User: How can a nanobody grip a site made largely of strands, where backbone groups need hydrogen-bond partners and oily side chains lie among charged ones? The target is a gamma-butyrobetaine hydroxylase-like N-terminal domain-containing protein.

Target sequence: MTTNPGARPQEITINRAASVMRILWLDGHASEFPLRWLRANCPCATCREERRAATMAVADPLRLTATPPPSTEVMGAEFVGQYAIRLTWSDGHATGIFPFAALRACCPCSTCNPEGMPSLVID

Starting nanobody: QVQLVESGGGLVQAGDSLTLSCAASGRTPIILTTGWFRQHPGKEREFVASISWGGGNTYYADSVKGRFTISRDDVKNMVYLQMNSLKPEDTAVYYCAAANSISRYPTEERFNYWGQGTQVTVSS

Modelled complex:
Amino acid sequence: MTTNPGARPQEITINRAASVMRILWLDGHASEFPLRWLRANCPCATCREERRAATMAVADPLRLTATPPPSTEVMGAEFVGQYAIRLTWSDGHATGIFPFAALRACCPCSTCNPEGMPSLVID
Amino acid sequence: QVQLVESGGGLVQAGDSLTLSCAASGRTPIILTTGWFRQHPGKEREFVASISWGGGNTYYADSVKGRFTISRDDVKNMVYLQMNSLKPEDTAVYYCAAANSISRYPTEERFNYWGQGTQVTVSS
Repeated sequence: MTTNPGARPQEITINRAASVMRILWLDGHASEFPLRWLRANCPCATCREERRAATMAVADPLRLTATPPPSTEVMGAEFVGQYAIRLTWSDGHATGIFPFAALRACCPCSTCNPEGMPSLVID
Repeated sequence: QVQLVESGGGLVQAGDSLTLSCAASGRTPIILTTGWFRQHPGKEREFVASISWGGGNTYYADSVKGRFTISRDDVKNMVYLQMNSLKPEDTAVYYCAAANSISRYPTEERFNYWGQGTQVTVSS
């Protein structure tokens, strides 16, 4: 458990034009997460299973699918306790709870992650 | 374009209750927070209460905590402010406001959209 003040949000904004969620942290750092990445990395059980199934479909070429990508339009957001944010997507998906510590660890800026955005890891 | 329309203002006596309503329409996918501010004569607007969309986190100014309740109706796309135990000091123009952000410390500059205001007058 980290007592990192850089993982405590002050304000969370959806920037529609840039298609990002911006988190301003209490330490003054700001992280901009592409909405596409957030949807692709939704940590709920359903989305994790869908990613697992998609990996199995690639490994089995006879199981091709043309399923459209999920929506990346955000309709709502709420804090979950002091530790996470829950997003509501335009397709009705609202089961993903994104812990702030995990999001901060994935901050895409060159100082935080010079090798690029990692996958979201939930303990 | 987001449109906010307040209703429910009026003249009441001290101790009475009043419910304000805020209807939101337009391109609502960018609204994450709806709240209420009020402006006393000759003063700056002050925060009253706010509620997040999607899960209903609520925040209240200390001056109204315990007396006012903010709520929402997702089906009707409405936000309500129930004002109980009204005092003459609650006399103000009440504004509905909306933001494309969520914060635990809502301030006026974090809100992007504003209604026209509705007068609430509480007589002694």

Model: It has to cover the oily surface while replacing the water it strips from polar groups. At the start, binder CDR3 runs along target Q10 to I14, CDR2 meets target A77 and F79, and CDR1 lies against target I14 and R16. All structures and outcomes here are computed, and none of these binders has been made or measured. Numbering is sequential along each chain, not by an antibody scheme. Each step mutates the template, meaning the best binder so far.

User: What does R27→D/I30→E/S101→Y/I102→L do?

Model: It is expected to hurt. In CDR3, L102 keeps the backbone hydrogen bond to target I12 but loses isoleucine's packing against target I12, E78 and I85. Y101 gives up serine's hydrogen bond to target E11, and E30 only grazes target R16.

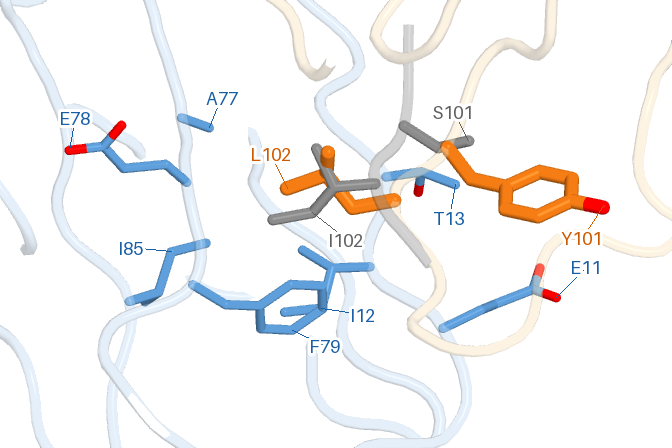
I102→L and S101→Y by target E11, I12 and F79, with old side chains gray, new ones orange and target residues blue. Throughout, dashed lines are the polar contacts of just the one model drawn; the description keeps to bonds found in a majority of the models.

User: And W53→S/A99→G/S101→N?

Model: Binding is expected to stay about level, so the template stands. N101 loses the hydrogen bond to target E11, and S53 the backbone bond to target A77. New bonds from the CDR2 backbone to target E78 may compensate. Position 99 makes no lasting contact either way.

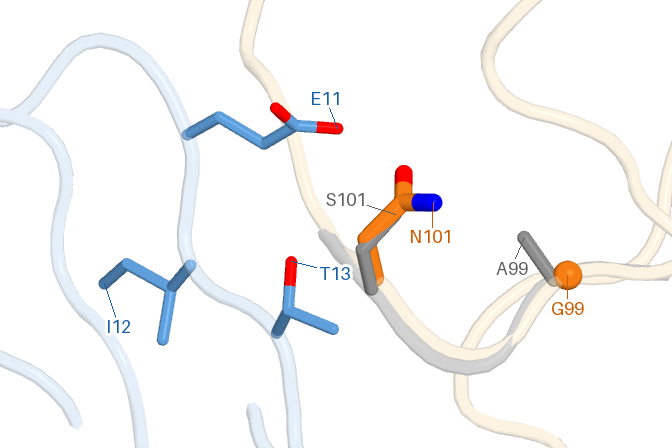
S101→N and A99→G, with target E11, I12 and T13.

User: What about L32→W/S52→L/N100→H/I102→L?

Model: These mutations are expected to hurt. W32 gains a hydrogen bond to target I14 and L52 reaches target F79, but binder positions 53, 100 and 103 lose their bonds to the target backbone. The added bulk may keep the loops from seating closely.

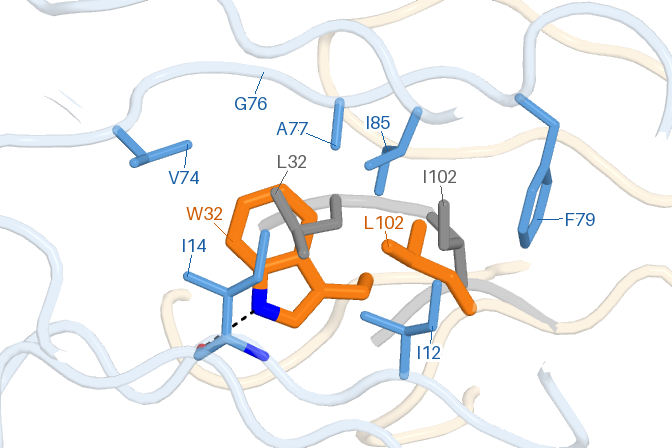
I102→L and L32→W near target I12, I14, G76 and F79.

User: How does L32→V/N57→E/S103→G/R110→S fare?

Model: It is expected to hurt badly, and no reliable bound arrangement emerges. The replaced side chains supply packing against target I14, hydrogen bonds to target F79 and Q10, and a salt bridge to target E11. Which loss matters most is unclear.

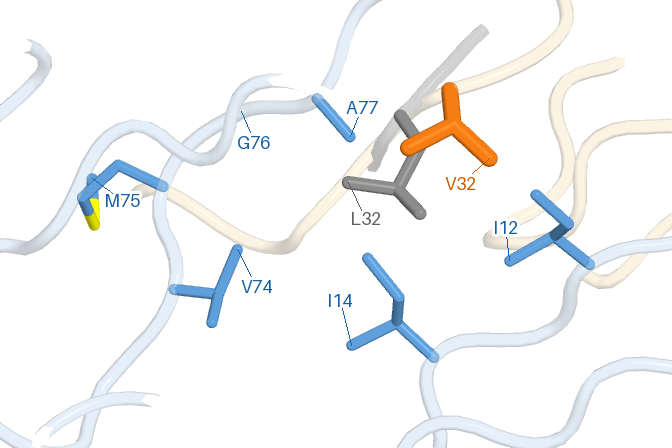
L32→V beside target I14, G76 and A77.

User: And P29→I/I30→E/N100→W?

Model: This too is expected to hurt greatly, leaving the binder's placement uncertain. In the template, I30 rests against target R16 and N100 pairs backbones with target I14. Tryptophan might disturb that pairing.

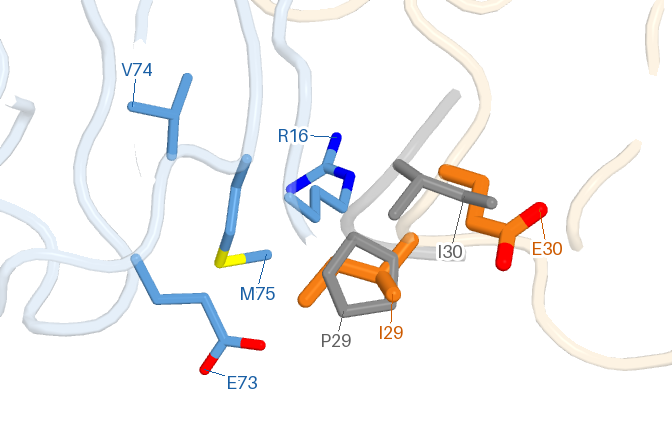
P29→I and I30→E near target R16, V74 and M75.

User: What follows from G55→S/R104→I/R110→Y?

Model: The step is expected to hurt severely, with no trustworthy complex to inspect. It removes both CDR3 arginines: R104, which hydrogen-bonds to the backbone of target G81, and R110, which pairs with the negative charge of target E11.

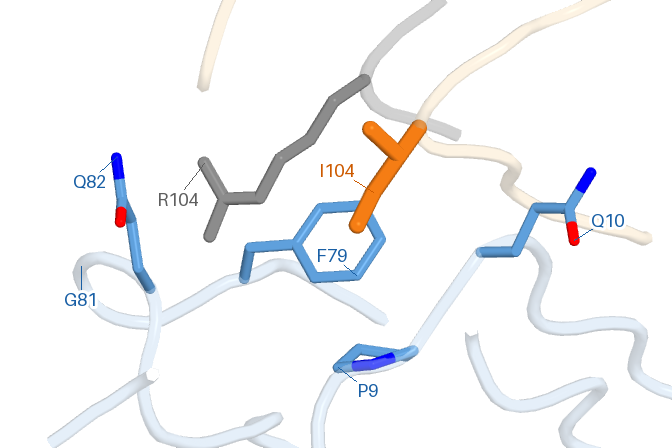
R104→I beside target F79, G81 and Q82.

User: What about I30→V/R104→Y?

Model: This pair is expected to help, and it enters the template. Y104 keeps arginine's contacts with target F79, G81 and Q82 and adds target P9. Tyrosine plausibly suits this spot because it offers a flat ring for packing and can still hydrogen-bond. V30 also adds contact with target I14, so neither mutation earns sole credit. Meanwhile CDR2 trades a backbone bond to target A77 for hydrogen bonds to target E78.

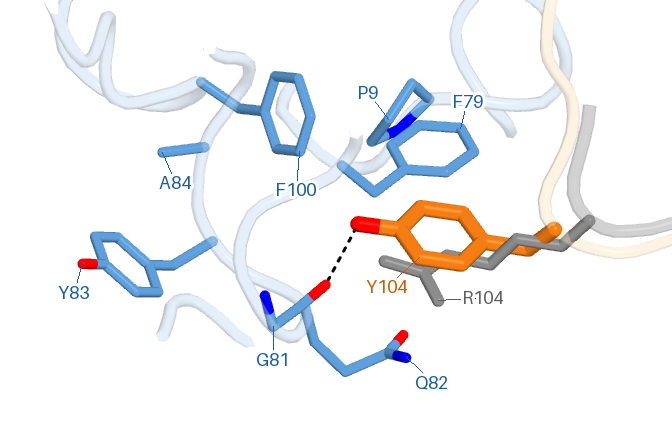
R104→Y among target P9, F79, G81 and Q82.

User: How about V30→Q/R110→Y?

Model: Together they are expected to hurt. The polar Q30 stays against target R16 but leaves the oily target I14. Y110 still touches target E11, though without a charge it cannot keep the salt bridge.

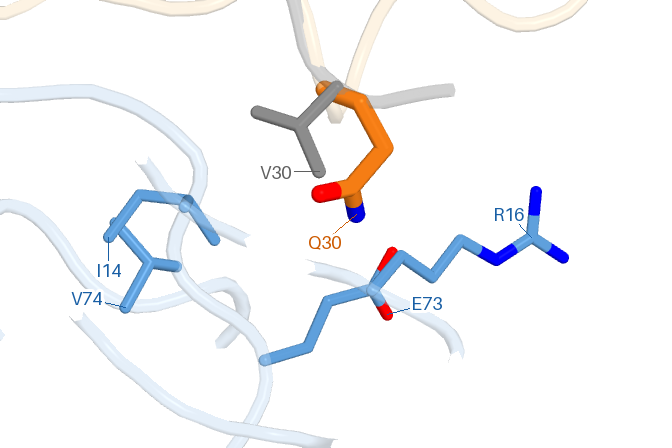
V30→Q near target I14 and R16.

User: And L32→R/G54→Q?

Model: That is expected to hurt a great deal, and the binder finds no convincing position. L32 covers target I14, G76 and A77, a nonpolar patch probably ill suited to arginine. G54 bonds to target T88 through its backbone and may need glycine's flexibility.

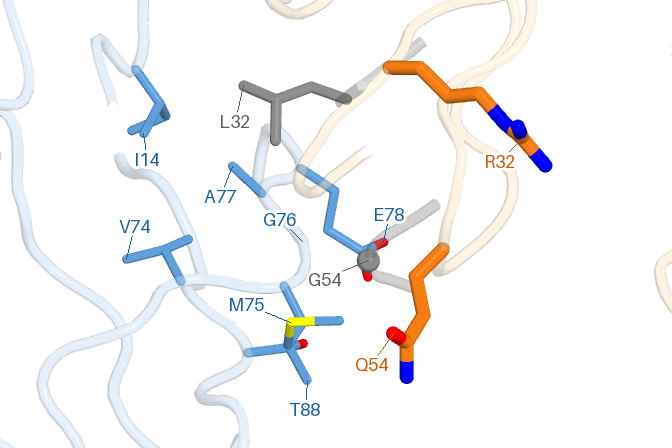
L32→R and G54→Q, with target I14, G76, A77 and T88.

User: What does R27→F/I102→Y do?

Model: It is expected to hurt sharply, again without a dependable complex. R27 has no lasting contact, whereas I102 nestles among target A77, E78, F79 and I85. Crowding by tyrosine is the likelier cause, though it is not isolated.

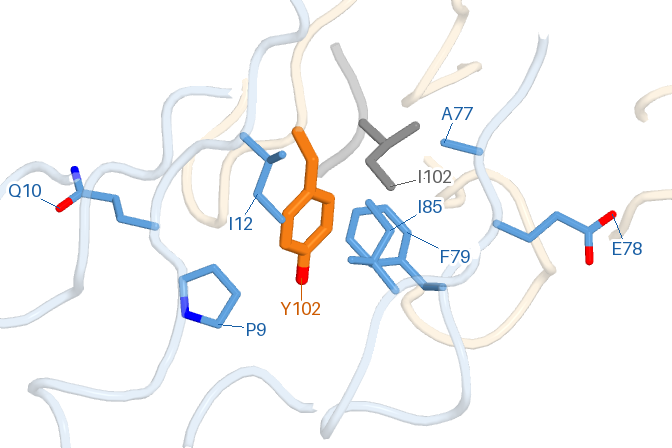
I102→Y among target I12, A77, F79 and I85.

User: What about T28→D/T33→S/S52→N/G56→R?

Model: These are expected to help, and all are carried forward. In CDR2, R56 replaces glycine's backbone bond to target E78 with a salt bridge. That may outweigh both the nearby positive charge of target R86 and the loss of other hydrogen bonds to target E78. Binder W53 also gains contact with target G76 and T88. D28 only brushes target R16, and S33 has no steady partner.

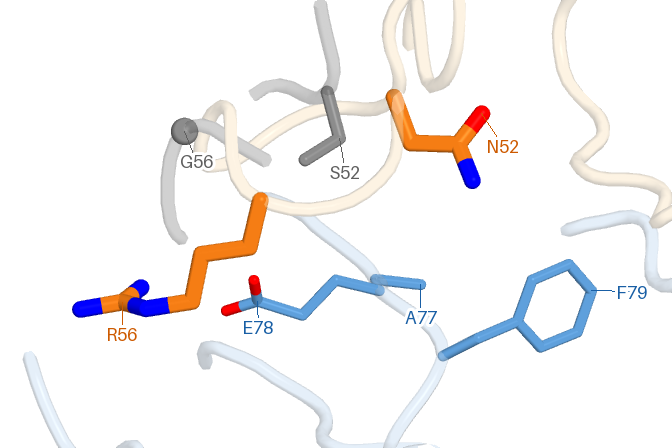
S52→N and G56→R near target A77, E78 and F79.

User: And P29→V/W53→S/I102→V?

Model: The combination is expected to help and becomes the template. S53 gives up tryptophan's packing and its bond to target M75, instead hydrogen-bonding to the backbone of target A77. V102 keeps the backbone bond to target I12 and contact with target F79, but touches less than isoleucine. Elsewhere, binder V30 gains target M75 and R56 settles against target E78. Smaller side chains may let the loops seat better, though the contacts alone do not fully explain the gain.

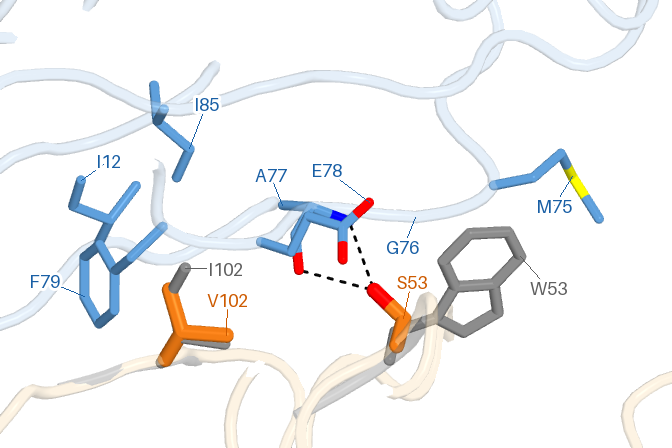
I102→V and W53→S, with target I12, M75, A77 and F79.

User: How does G55→H/S101→Y/V102→M/Y105→Q fare?

Model: It is expected to hurt badly. M102 reaches more of the target than valine, yet Y101 loses the hydrogen bond to target E11 and binder N100 loses its backbone pairing with target I14. Bulk here may pry CDR3 from the strand.

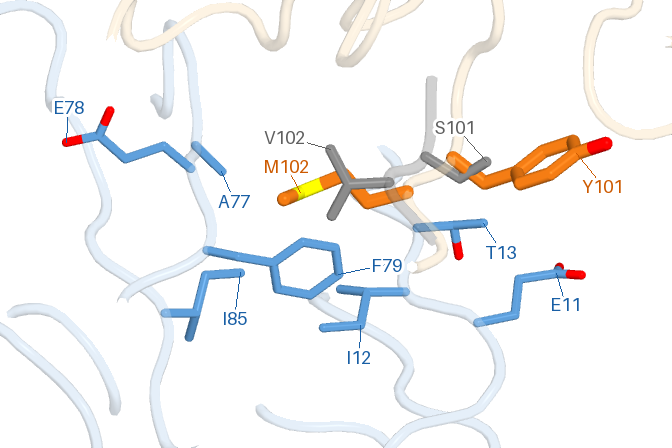
V102→M and S101→Y near target E11, T13, F79 and I85.

User: What about V29→Y/V30→E/I31→T/R110→N?

Model: Those mutations are expected to hurt greatly. The charged E30 loses valine's packing against target I14 and M75, although T31 picks up target R16 and M75. N110 offers target E11 a hydrogen bond in place of a salt bridge.

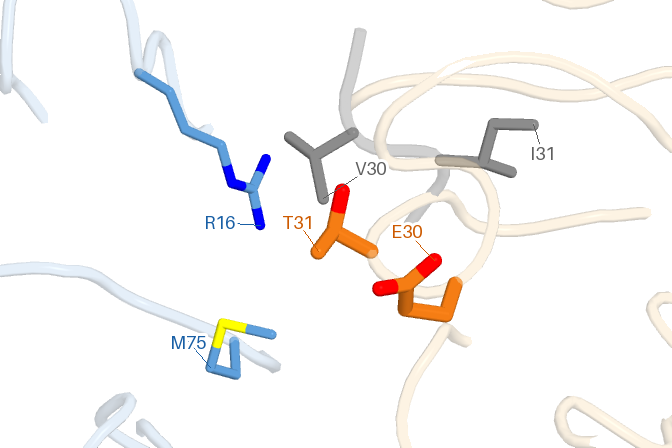
V30→E and I31→T by target R16 and M75, with the old binder overlaid on the new pose.

User: And R56→G/V102→I/Y104→R/E108→A?

Model: This partial reversal is expected to hurt. G56 drops the salt bridge to target E78, and R104 lacks tyrosine's reach to target P9 and F100. I102 regains broader packing, apparently too little to compensate. Position 108 has no steady contact in either form.

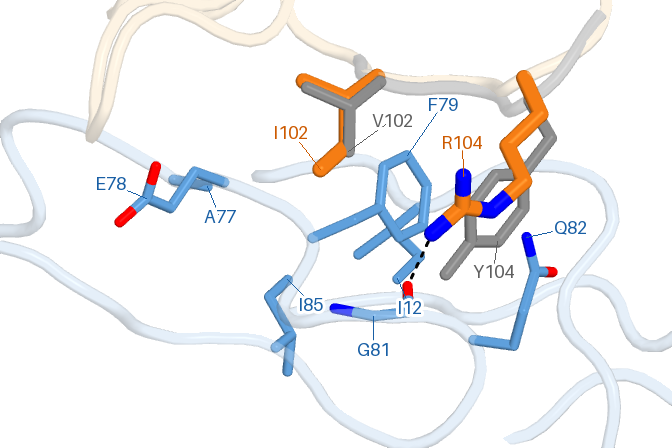
Y104→R and V102→I near target I12, F79, Q82 and I85.

User: What does V29→Y/S53→V/N57→D/S101→Y do?

Model: It is expected to hurt severely. Replacing the serines removes their hydrogen bonds to target A77 and E11, and binder Y104 slips from target P9 and F100. D57 keeps its bond to the backbone of target F79 but no longer rests against that residue.

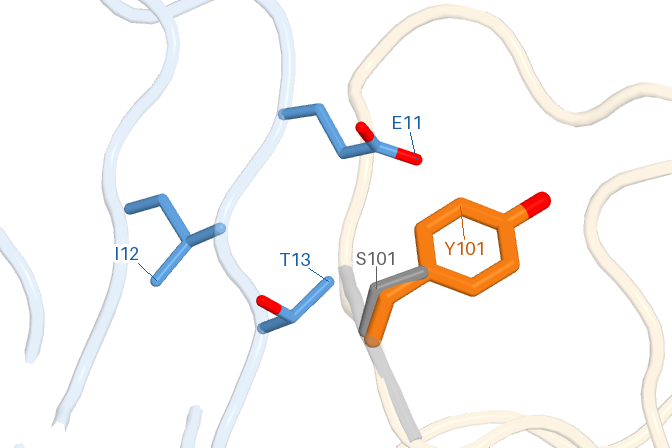
S101→Y beside target E11, I12 and T13.

User: How about L32→G/N52→L/G54→N/N100→D?

Model: The set is expected to hurt a great deal, with no credible placement for the binder. G32 removes the side chain covering target I14, G76 and A77. D100 lacks asparagine's side-chain donor, which could cost a bond to the backbone of target I14.

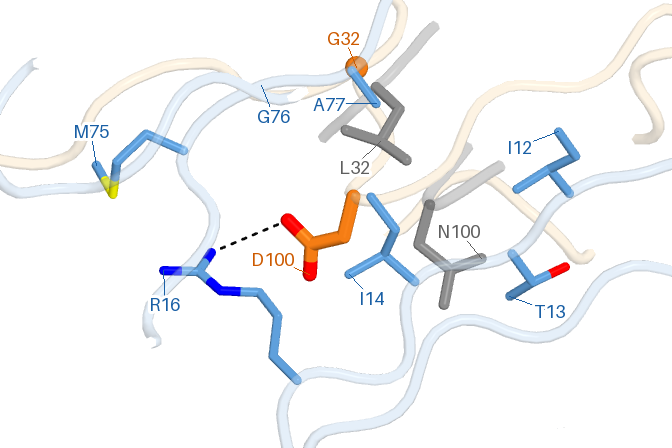
L32→G and N100→D near target I14, G76 and A77.

User: And V30→M/S101→L/V102→L/Y104→H?

Model: This step is expected to hurt heavily. CDR3 loses its backbone pairing with target I12 and I14, and L101 cannot keep serine's bond to target E11. H104 lets go of target P9, G81 and F100. Extra packing by M30 and L102 does not appear to repay those losses.

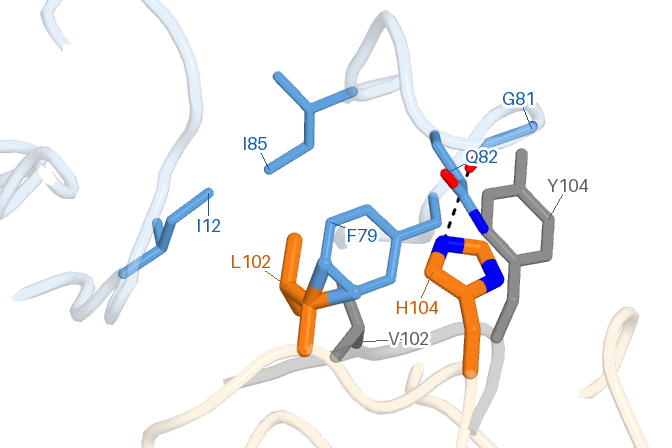
Y104→H and V102→L by target I12, F79, G81 and Q82, with the old binder overlaid on the new pose.

User: Which design comes out best overall?

Model: The template carrying T28→D/P29→V/I30→V/T33→S/S52→N/W53→S/G56→R/I102→V/R104→Y. It is predicted to bind far better than the start, and its interface is modelled with confidence.

Final sequence: QVQLVESGGGLVQAGDSLTLSCAASGRDVVILSTGWFRQHPGKEREFVASINSGGRNTYYADSVKGRFTISRDDVKNMVYLQMNSLKPEDTAVYYCAAANSVSYYPTEERFNYWGQGTQVTVSS

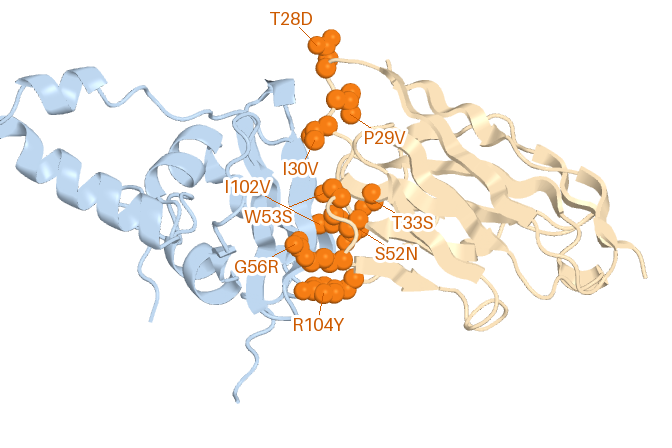
The whole final complex, with the target pale blue, the binder pale orange and side chains that differ from the start as orange spheres.

User: What does this target want from a binder?

Model: The predictions favor a CDR3 lying close along the target strand, with binder N100 and V102 pairing backbones with target I14 and I12. That goes with a small polar residue at 101, a compact beta-branched one at 102, and S103 bonding to target Q10. Tyrosine suits position 104, where it covers target P9, F79 and F100 and bonds to target G81.

In CDR1, they favor modest hydrophobic side chains at 30 and 32, over target I14 and M75 to A77. In CDR2, S53 and N57 satisfy the target backbone, while arginines at binder 56 and 110 meet target E78 and E11.

They disfavor bulk at 100 to 102, charge at 30 or 32, and giving up either salt bridge. Since the mutations come in groups, these preferences are inferences, but added packing repeatedly fails to make up for lost hydrogen bonds along CDR3.